The target is a DNA-directed RNA polymerase sigma-70 factor from Micromonosporaceae, possibly just one domain of it.

Target sequence: MPDDELRDFVRVRYLDLLRMAYLLTGSWPGAEDLVQSVLVKVMGRWSRIDDPMAYLRRAMVNQQSSVWHRLRAEVLTARLPERPVAGDVSEEAAQRDELMRALATLPPRTRAVVVLRYWEDLSEAETAQILGCSVGAVKSQGSRGLAQLRTALRPRKTFVGGPSDGR

Starting antibody Fv, with the heavy chain (HC) and light chain (LC) each numbered sequentially: VH: QVQLQQPGAELVMPGASVKLSCKASGYTFTSSFMHWVKQRPGEGLEWIGEINPRKGTANDNQKFKGKATLTVDKSSSTAYMQLSSLTSEDSAVYYCARAEKDDFKPTAMDYWGQGTSVTVSS VL: DIQMTQSPSSLSASLGGKVTITCKASQDISIFLAWYQHKPGKGPRLLIHYASSLQPGIPSRFSGSGSGRDYSFSISNLEPVDIATYYCLQVDSPNTFGAGTKLELK

This is the structural model for those sequences.
């Protein structure tokens, strides 16, 4: 029963977890490592968890914040990545790469707020609960995060800030 | 007022089964785990397992797999533990205890029943 | 499974004195450790949760400390009502009790 329930949960939600992990880590190998790590954590606690997605989202953010804290001591030269050549890369791939570069400019907590609010479609209250902070902190970090993303992303005729599917 | 009510004693025959009850009151039954703990005479406390009343899922000490089965009845706010194939080693006091649920951190058993003394006689 | 090594197994102490009991976990349990008092004929009583947080109604002469793998519990100004067996419990699942410490008056 617990094995069956966990297996079914993973089968249904793995790609959702991987997408969130990608938005936090910036790479598919990093995303896979993050998801695997938090799934190991939940295995021993499965029978106790009422909301596995909330638990796993918080675990992913906490673990990625530790990685970012460790890495922030390094000075990285800011460099605009070379744009893909139009003939070899779809417009969707180019937009995805541009979004990931913009997300990388955000402080770790701000990035987590933006991802939870606007790609995971969580409320401010749900986001605050997952992150263990005030609703006010979520509001302020979300607002600053969106403003920074708008500045980092070049305007397009049909592009409106936030998730790639628009409003 | 949180209360966990257990019968005081059970006298049972070897090889039989017994179903111990723990009736909870004074809190929302599904907001807490229910735990079961064994103590044989002259021995320490031994954790048997826990049940999540909202999900009906149990997590048992491997030592008690096949011996103890944890269930709940949400409509009566009652937790049950069935002990099967009783032997003299099952003669003990059995406690129920609740712990508040928190998905993000483990919590301690803060309210306990007075225990049921199970005696397996010949 | 996490093993809890509780020391000593028994204590003899004078009224008004102080005793200290230790528990060592086989791995880091953060601060997820509780201390219980158990008297014959009654259910165990939670004294301290999260290693050092005193339960409401528990006298301040009870205290706990520790982190990681190493935890301590102390009773100061011992009273006759403190005669009991004391247990640590690591509260992650599966839960694990220490073997207990029987406190007697000298």
């Amino acid at each position: 029963m617990p094995d069956d329930e966990l297996r079914d949960f993973v089968r249904v939600r793995y790609l959702d977890l991987l997408r969130m992990a990608y938005l936090l880590t910036g790479s598919w190998p990093g995303a896979e490592d993050l998801v695997q790590s938090v799934l190991v954590k939940v295995m021993g606690r499965w029978s106790r968890i009422d909301d596995p997605m909330a638990y796993l989202r918080r675990a992913m953010v906490n673990q990625q914040s530790s990685v970012w804290h460790r890495l922030r001591a390094e000075v990285l030269t800011a460099r605009l990545p070379e744009r893909p050549v139009a003939g070899d890369v779809s417009e969707e791939a180019a937009q995805r790469d541009e979004l990931m570069r913009a997300l990388a400019t955000l402080p770790p907590r701000t990035r987590a707020v933006v991802v939870l609010r606007y790609w995971e479609d969580l409320s401010e209250a749900e986001t605050a609960q997952i992150l263990g902070c005030s609703v006010g902190a979520v509001k302020s970090q979300g607002s600053r995060g969106l403003a920074q993303l708008r500045t980092a992303l070049r305007p397009r005729k049909t592009f409106v800030g936030g998730p790639s599917d628009g409003r | 007022q949180v209360q966990l009510q257990q019968p005081g004693a059970e006298l049972v025959m070897p090889g039989a089964s017994v179903k111990l009850s723990c009736k909870a009151s004074g809190y929302t039954f599904t907001s807490s785990f229910m735990h079961w703990v064994k103590q044989r005479p002259g021995e320490g406390l031994e954790w048997i397992g826990e049940i999540n009343p909202r999900k009906g899922t149990a997590n048992d000490n491997q030592k008690f797999k096949g011996k103890a089965t944890l269930t709940v009845d949400k409509s009566s706010s009652t937790a049950y533990m069935q002990l099967s194939s009783l032997t003299s080693e099952d003669s003990a006091v059995y406690y129920c205890a609740r712990a508040e649920k928190d998905d993000f951190k483990p919590t301690a058993m803060d309210y306990w029943g007075q225990g049921t003394s199970v005696t397996v006689s010949s | 499974d996490i093993q809890m090594t509780q020391s000593p197994s028994s204590l003899s102490a004078s009224l008004g004195g102080k005793v200290t009991i230790t528990c060592k976990a086989s791995q880091d349990i953060s601060i997820f450790l509780a201390w219980y008092q158990h008297k014959p004929g009654k259910g165990p009583r939670l004294l301290i949760h999260y290693a050092s947080s005193l339960q409401p109604g528990i006298p301040s002469r009870f205290s706990g400390s520790g982190s990681g793998r190493d935890y301590s519990f102390s009773i100061s100004n011992l009273e006759p009502v403190d005669i009991a067996t004391y247990y640590c419990l690591q509260v992650d699942s599966p839960n694990t009790f220490g073997a207990g410490t029987k406190l007697e008056l000298k």

Nothing here has been measured in the lab: every structure and every effect on binding is a model's prediction.

## HC A58E/F104L

Does the HC A58E/F104L variant hold on to the target more tightly? Seemingly not; its predicted grip loosens.

In the starting design, HC Phe104 in CDR-H3 rests against the target's helical residues Ala54, Tyr55 and Arg58, while HC Ala58 in CDR-H2 makes no lasting contact. The variant has no reliable pose, so its new contacts can't be read. Losing the aromatic ring is a plausible cause, but the added charge could matter too.

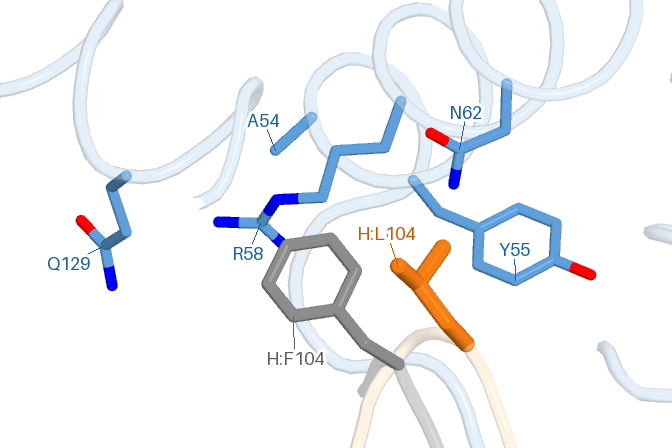
HC F104L near target Ala54, Tyr55 and Arg58, with the old side chain in gray, the new one in orange and the target's residues in blue. Here and below, any dashes link polar atoms that lie close in one sampled model; some don't hold up in repeat predictions, and the text doesn't count them.

## HC T57N/D103N

Could HC T57N/D103N weaken the interaction with the target? Unlikely; it is predicted to strengthen it, and this becomes the best design so far.

HC Asp103 in CDR-H3 hydrogen bonds to the backbone of the target's loop residues Asp50 and Asp51, but brings its negative charge close to that of Asp50. Asparagine keeps both bonds without the charge, and now leans on Asp51. In CDR-H2, HC Asn57 still touches target Ser47 but lacks the threonine's bond to its backbone. The LC Val91 backbone also gains a hydrogen bond to target Arg48. Relief of repulsion is the likeliest explanation, though neither change is tested alone.

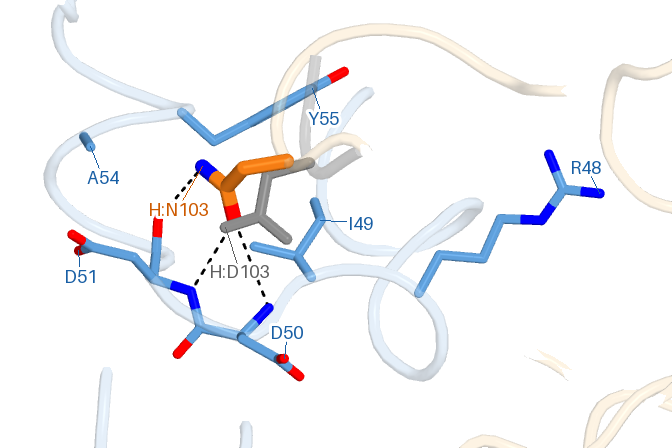
HC D103N beside target Ile49, Asp50 and Asp51.

## HC K101L with LC D92L

Is there any binding benefit from HC K101L together with LC D92L? None. The pair is predicted to be a serious liability.

HC Lys101 in CDR-H3 forms a salt bridge with target Asp50, and LC Asp92 in CDR-L3 pairs with target Arg45 and Arg48. Leucine can replace none of these interactions, and the model finds no convincing way to dock the variant. This charged patch probably needs opposite charges facing it, though we can't tell which loss costs more.

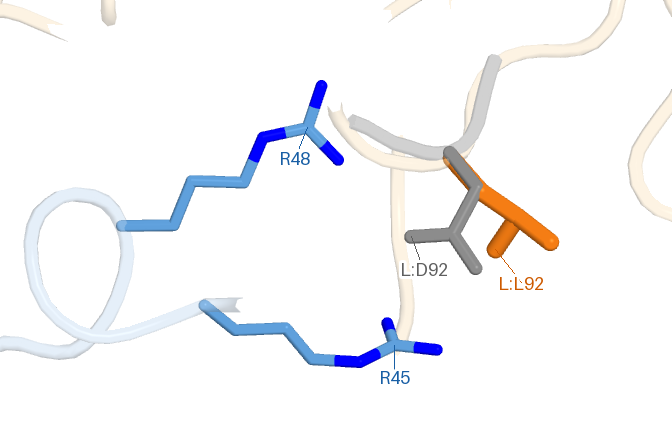
LC D92L near target Arg45 and Arg48, with the variant laid onto the earlier design's pose.

## HC N57A/P106D

Were the binder to carry HC N57A/P106D, how would it fare? Likely worse than the best design so far, says the model.

HC Ala57 still sits against target Ser47. In CDR-H3, HC Pro106 only grazes target Arg45 and Arg48, whereas aspartate makes a salt bridge with Arg45. Nearby, HC Asn103 and HC Phe104 pick up contacts with target Tyr55 and Ala59, respectively. But HC Asn103 loses its bonds to the backbone of target Asp50 and Asp51, and HC Arg54 loses its bond to the Asp50 backbone. Perhaps the rigid proline helps hold CDR-H3 in place, and a new salt bridge can't pay for the shift.

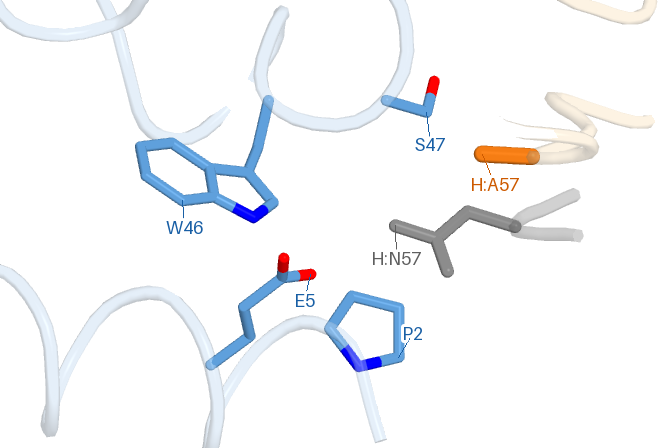
HC N57A near target Pro2, Trp46 and Ser47.

## HC F104L

Is HC F104L on its own a help, a hindrance or neither? A major hindrance to predicted binding.

In the best design so far, HC Phe104 touches target Ala54, Tyr55, Arg58 and Gln129. With leucine, no dependable pose emerges. Both side chains are hydrophobic, so this helical surface seems to need the breadth of a flat ring. The result also suggests that F104L contributes to the first variant's decline.

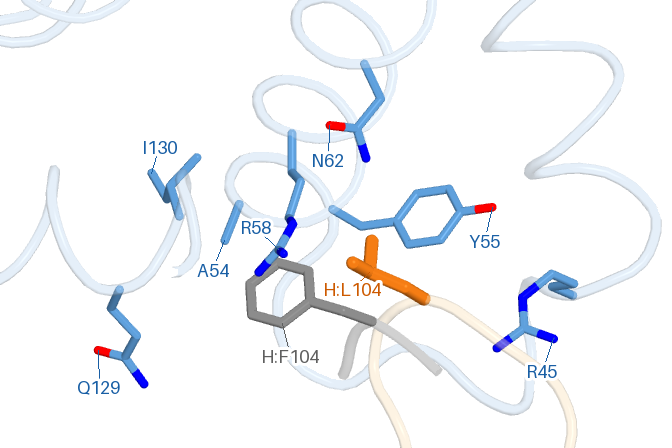
HC F104L among target Ala54, Tyr55, Arg58 and Gln129.

## HC N52R/K101R

Could HC N52R/K101R weaken the interaction? Yes, it is predicted to weaken it a great deal.

HC Asn52 in CDR-H2 hydrogen bonds to both the backbone of target Ser47 and to Asp50, which also pairs with HC Lys101. The variant can't be placed with confidence. Arginine preserves the charge at HC 101, but at HC 52 it puts a long, charged side chain where a short, neutral one fits. That makes N52R the stronger suspect, though the pair can't settle it.

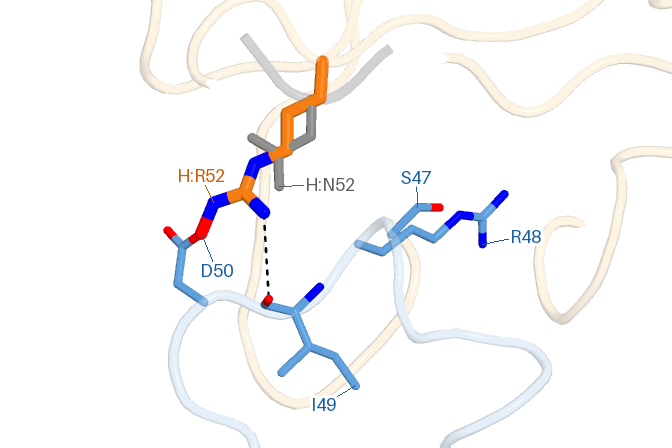
HC N52R beside target Ser47, Arg48 and Asp50.

## HC N59L

Does HC N59L bring any binding benefit? Yes, a predicted benefit, and the change is carried forward.

HC Asn59 in CDR-H2 just brushes target Ser47. Leucine lightly touches both Ser47 and Arg48, and the LC Pro94 backbone gains a hydrogen bond to Arg48. The asparagine has no bond to the target to lose, and a nonpolar neighbor may help settle the arginine's long stem. Such light contacts explain the gain only in part.

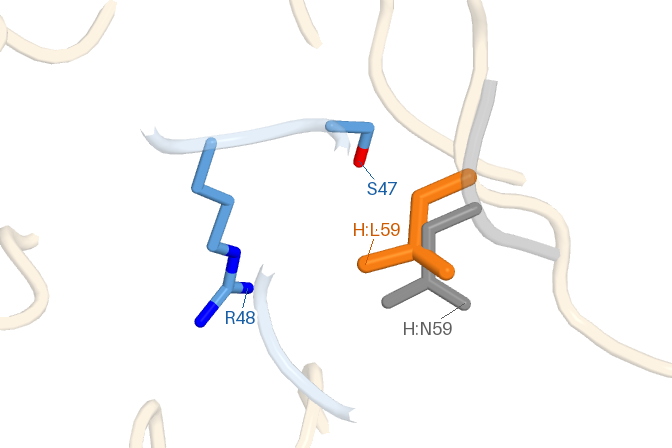
HC N59L near target Ser47 and Arg48.

## HC F33Y/R54K

How would a binder carrying HC F33Y/R54K compare with the best design so far? Its predicted binding is weaker.

In CDR-H1, HC Tyr33 keeps the phenylalanine's contact with target Arg48 and adds a hydrogen bond to its backbone. In CDR-H2, HC Arg54 lies against target Asp50, forms a salt bridge with it and bonds to its backbone, while lysine hardly reaches it. That loss probably outweighs the gain. Arginine's broad tip can engage several atoms at once, which lysine's single amine does less well.

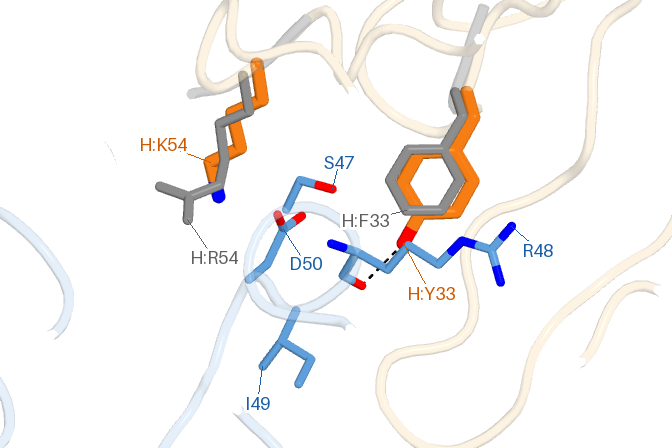
HC F33Y and HC R54K near target Arg48 and Asp50.

## LC N95L

What's the verdict on LC N95L: help, hindrance or neither? A hindrance, according to the prediction.

Both the old and new side chains at this CDR-L3 position only skim target Arg48. The differences lie elsewhere: LC Asp92 gains a salt bridge with Arg48, LC Ser93 settles against it, and HC Phe104 reaches target Ile130. Meanwhile, the LC Pro94 backbone loses its bond to Arg48. Leucine may disturb the loop's shape, but the contacts give no clear explanation.

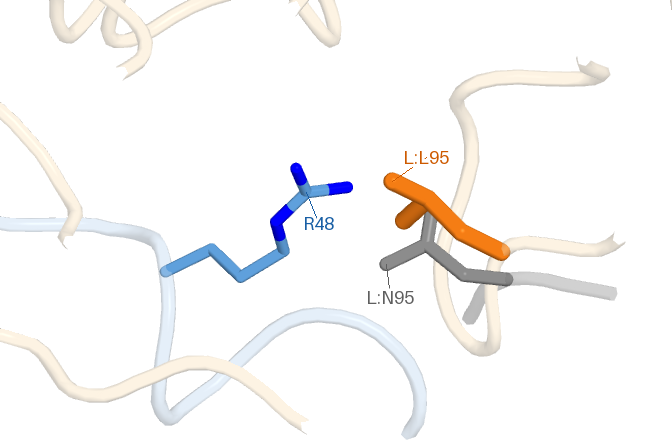
LC N95L near target Arg48.

## HC N52L

Does the HC N52L variant grip the target more tightly? Seemingly not; its modelled hold is far weaker.

Leucine is close to asparagine in size, but can't make its hydrogen bonds to target Asp50 and the Ser47 backbone, and no trustworthy pose is found. Together with the earlier arginine variant, this suggests that HC 52 needs to be both compact and polar.

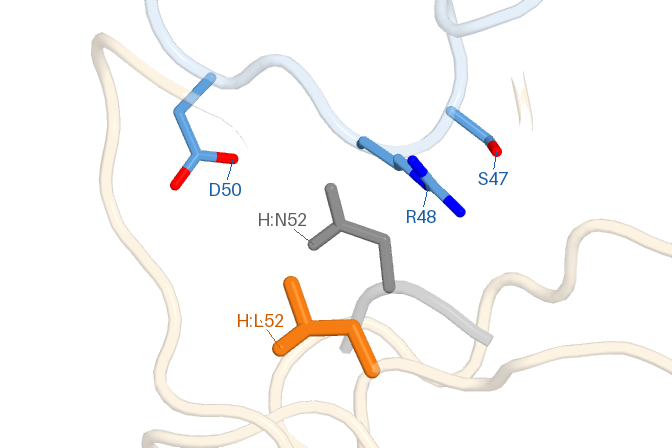
HC N52L beside target Ser47, Arg48 and Asp50.

## HC K55H/N103V/F104Y

Is there any binding benefit from HC K55H/N103V/F104Y? None; the model predicts a heavy cost.

In CDR-H2, HC Lys55 pairs with target Glu5 and bonds to the backbone of Trp46 and Ile49. Histidine keeps the Ile49 bond and engages target Ser47, but gives up the other two. HC Val103 touches target Tyr55 and bonds to Arg45 through its own backbone, yet loses asparagine's bonds to Asp50 and Asp51. HC Tyr104 keeps target Tyr55 and Arg58 but not Ala54.

Backbone bonds also vanish between HC Arg54 and target Asp50, and from LC Val91 and LC Pro94 to target Arg48. The polar network appears to loosen broadly, and no single change can be blamed.

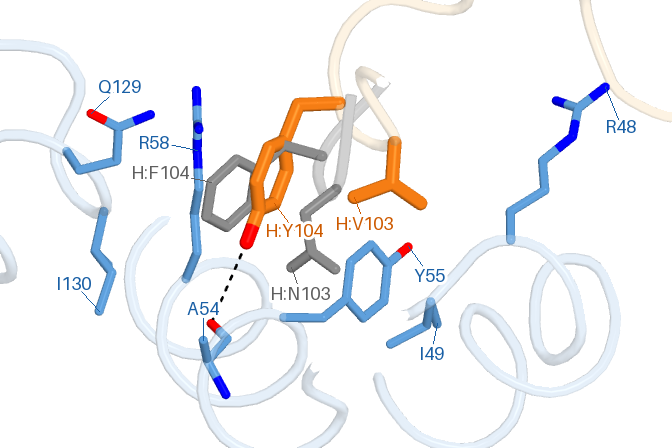
HC F104Y and HC N103V near target Ala54, Tyr55 and Arg58.

## HC F33Q/K101R with LC S93H

Were the binder to carry HC F33Q/K101R and LC S93H, how would it fare? It is predicted to beat the best design so far, and all three changes are kept.

HC Gln33 stays against target Arg48 and adds a hydrogen bond to Ser47, which phenylalanine can't make. HC Arg101 retains the salt bridge with target Asp50 while now lying against Arg48. Neither serine nor histidine at LC 93 makes a persistent contact.

The backbones of HC Asn52 and HC Asn57 gain bonds to target Ser47, and HC Leu59 reaches target Arg45. In exchange, HC Arg54 and HC Lys55 lose bonds to the backbone of target Asp50 and Trp46, respectively. A closer fit around Ser47 and Arg48 may explain the gain, though the credit can't be divided. Arginine is evidently tolerated at HC 101 here, which points again to N52R in the earlier pair.

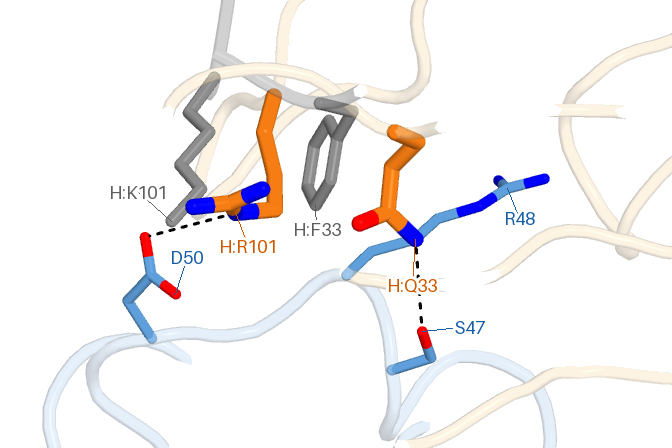
HC K101R and HC F33Q around target Ser47, Arg48 and Asp50.

## HC N57T

Does HC N57T help, hinder or do neither? Neither, really; predicted binding is about the same, so the asparagine stays.

Threonine keeps the contact and backbone hydrogen bond with target Ser47, but drops the side-chain bond and the contact with target Pro2. HC Lys55 trades its salt bridge with target Glu5 for a bond to the Trp46 backbone. This near tie suggests that D103N drives the earlier gain from T57N/D103N, although the surroundings have since changed.

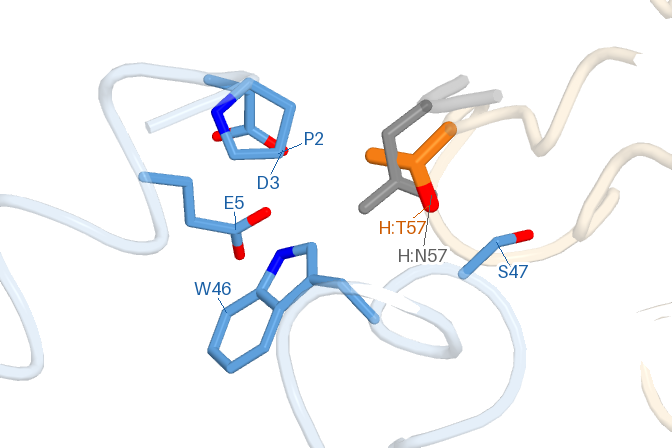
HC N57T near target Pro2, Glu5 and Ser47.

## HC R101K with LC P94N

Could HC R101K with LC P94N weaken the interaction? Yes, the model expects it to.

HC Lys101 keeps the salt bridge with target Asp50 but no longer rests on Arg48. In CDR-L3, LC Asn94 preserves the backbone bond to target Arg48 and adds one to the Gly44 backbone. LC His93 also meets Gly44, LC Asn95 bonds to Arg48, and HC Pro106 leans on target Arg45. However, HC Leu59 loses its contacts with target Arg45, Ser47 and Arg48. The new interactions seem not to repay the lost packing, and either change could be responsible.

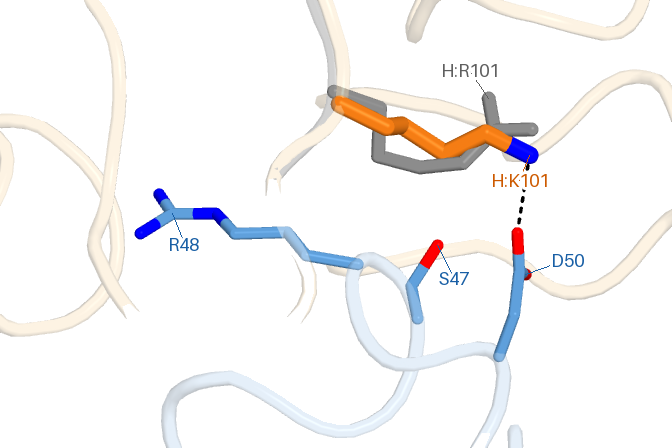
HC R101K near target Ser47, Arg48 and Asp50.

## What the target wants

The best design overall carries HC F33Q/T57N/N59L/K101R/D103N and LC S93H. It has a confidently modelled interface and is predicted to bind far better than the starting design.

Final sequence: VH: QVQLQQPGAELVMPGASVKLSCKASGYTFTSSQMHWVKQRPGEGLEWIGEINPRKGNALDNQKFKGKATLTVDKSSSTAYMQLSSLTSEDSAVYYCARAERDNFKPTAMDYWGQGTSVTVSS VL: DIQMTQSPSSLSASLGGKVTITCKASQDISIFLAWYQHKPGKGPRLLIHYASSLQPGIPSRFSGSGSGRDYSFSISNLEPVDIATYYCLQVDHPNTFGAGTKLELK

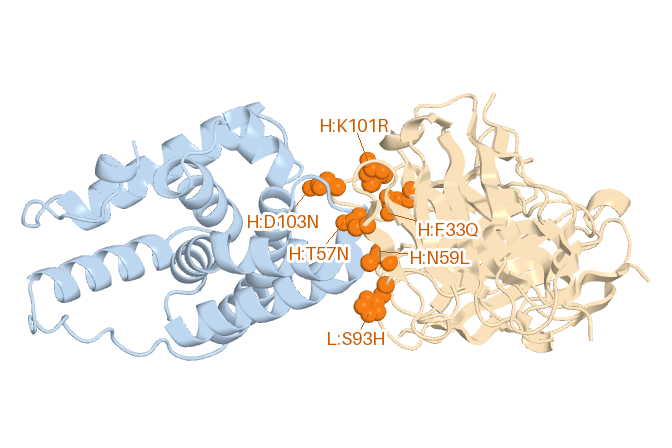
The whole final complex, with the target in pale blue, the binder in pale orange and the side chains that differ from the start as orange spheres.

The predictions favor a binder that surrounds the target's stretch from Arg45 to Asp51 with complementary chemistry. Target Asp50 suits arginines at HC 54 and HC 101, with a neutral asparagine at HC 103 bonding to the loop's backbone. Target Arg45 and Arg48 suit acidic partners, LC Asp92 and HC Glu50 respectively, along with HC Leu59 for packing and CDR-L3 backbone bonds.

Target Ser47 favors polar neighbors: asparagine at HC 52, glutamine at HC 33, and asparagine or threonine at HC 57. HC Lys55 reaches target Glu5 and the Ile49 backbone. The helical patch of target Ala54, Tyr55 and Arg58 favors phenylalanine at HC 104.

The clearest things to avoid are leucines at HC 52, HC 104 and LC 95, each predicted to hurt on its own. With less certainty, the predictions also argue against stripping out the salt bridges, placing an acid beside target Asp50, shortening HC Arg54 to lysine, or replacing the prolines at HC 106 and LC 94, even when doing so adds a new bond.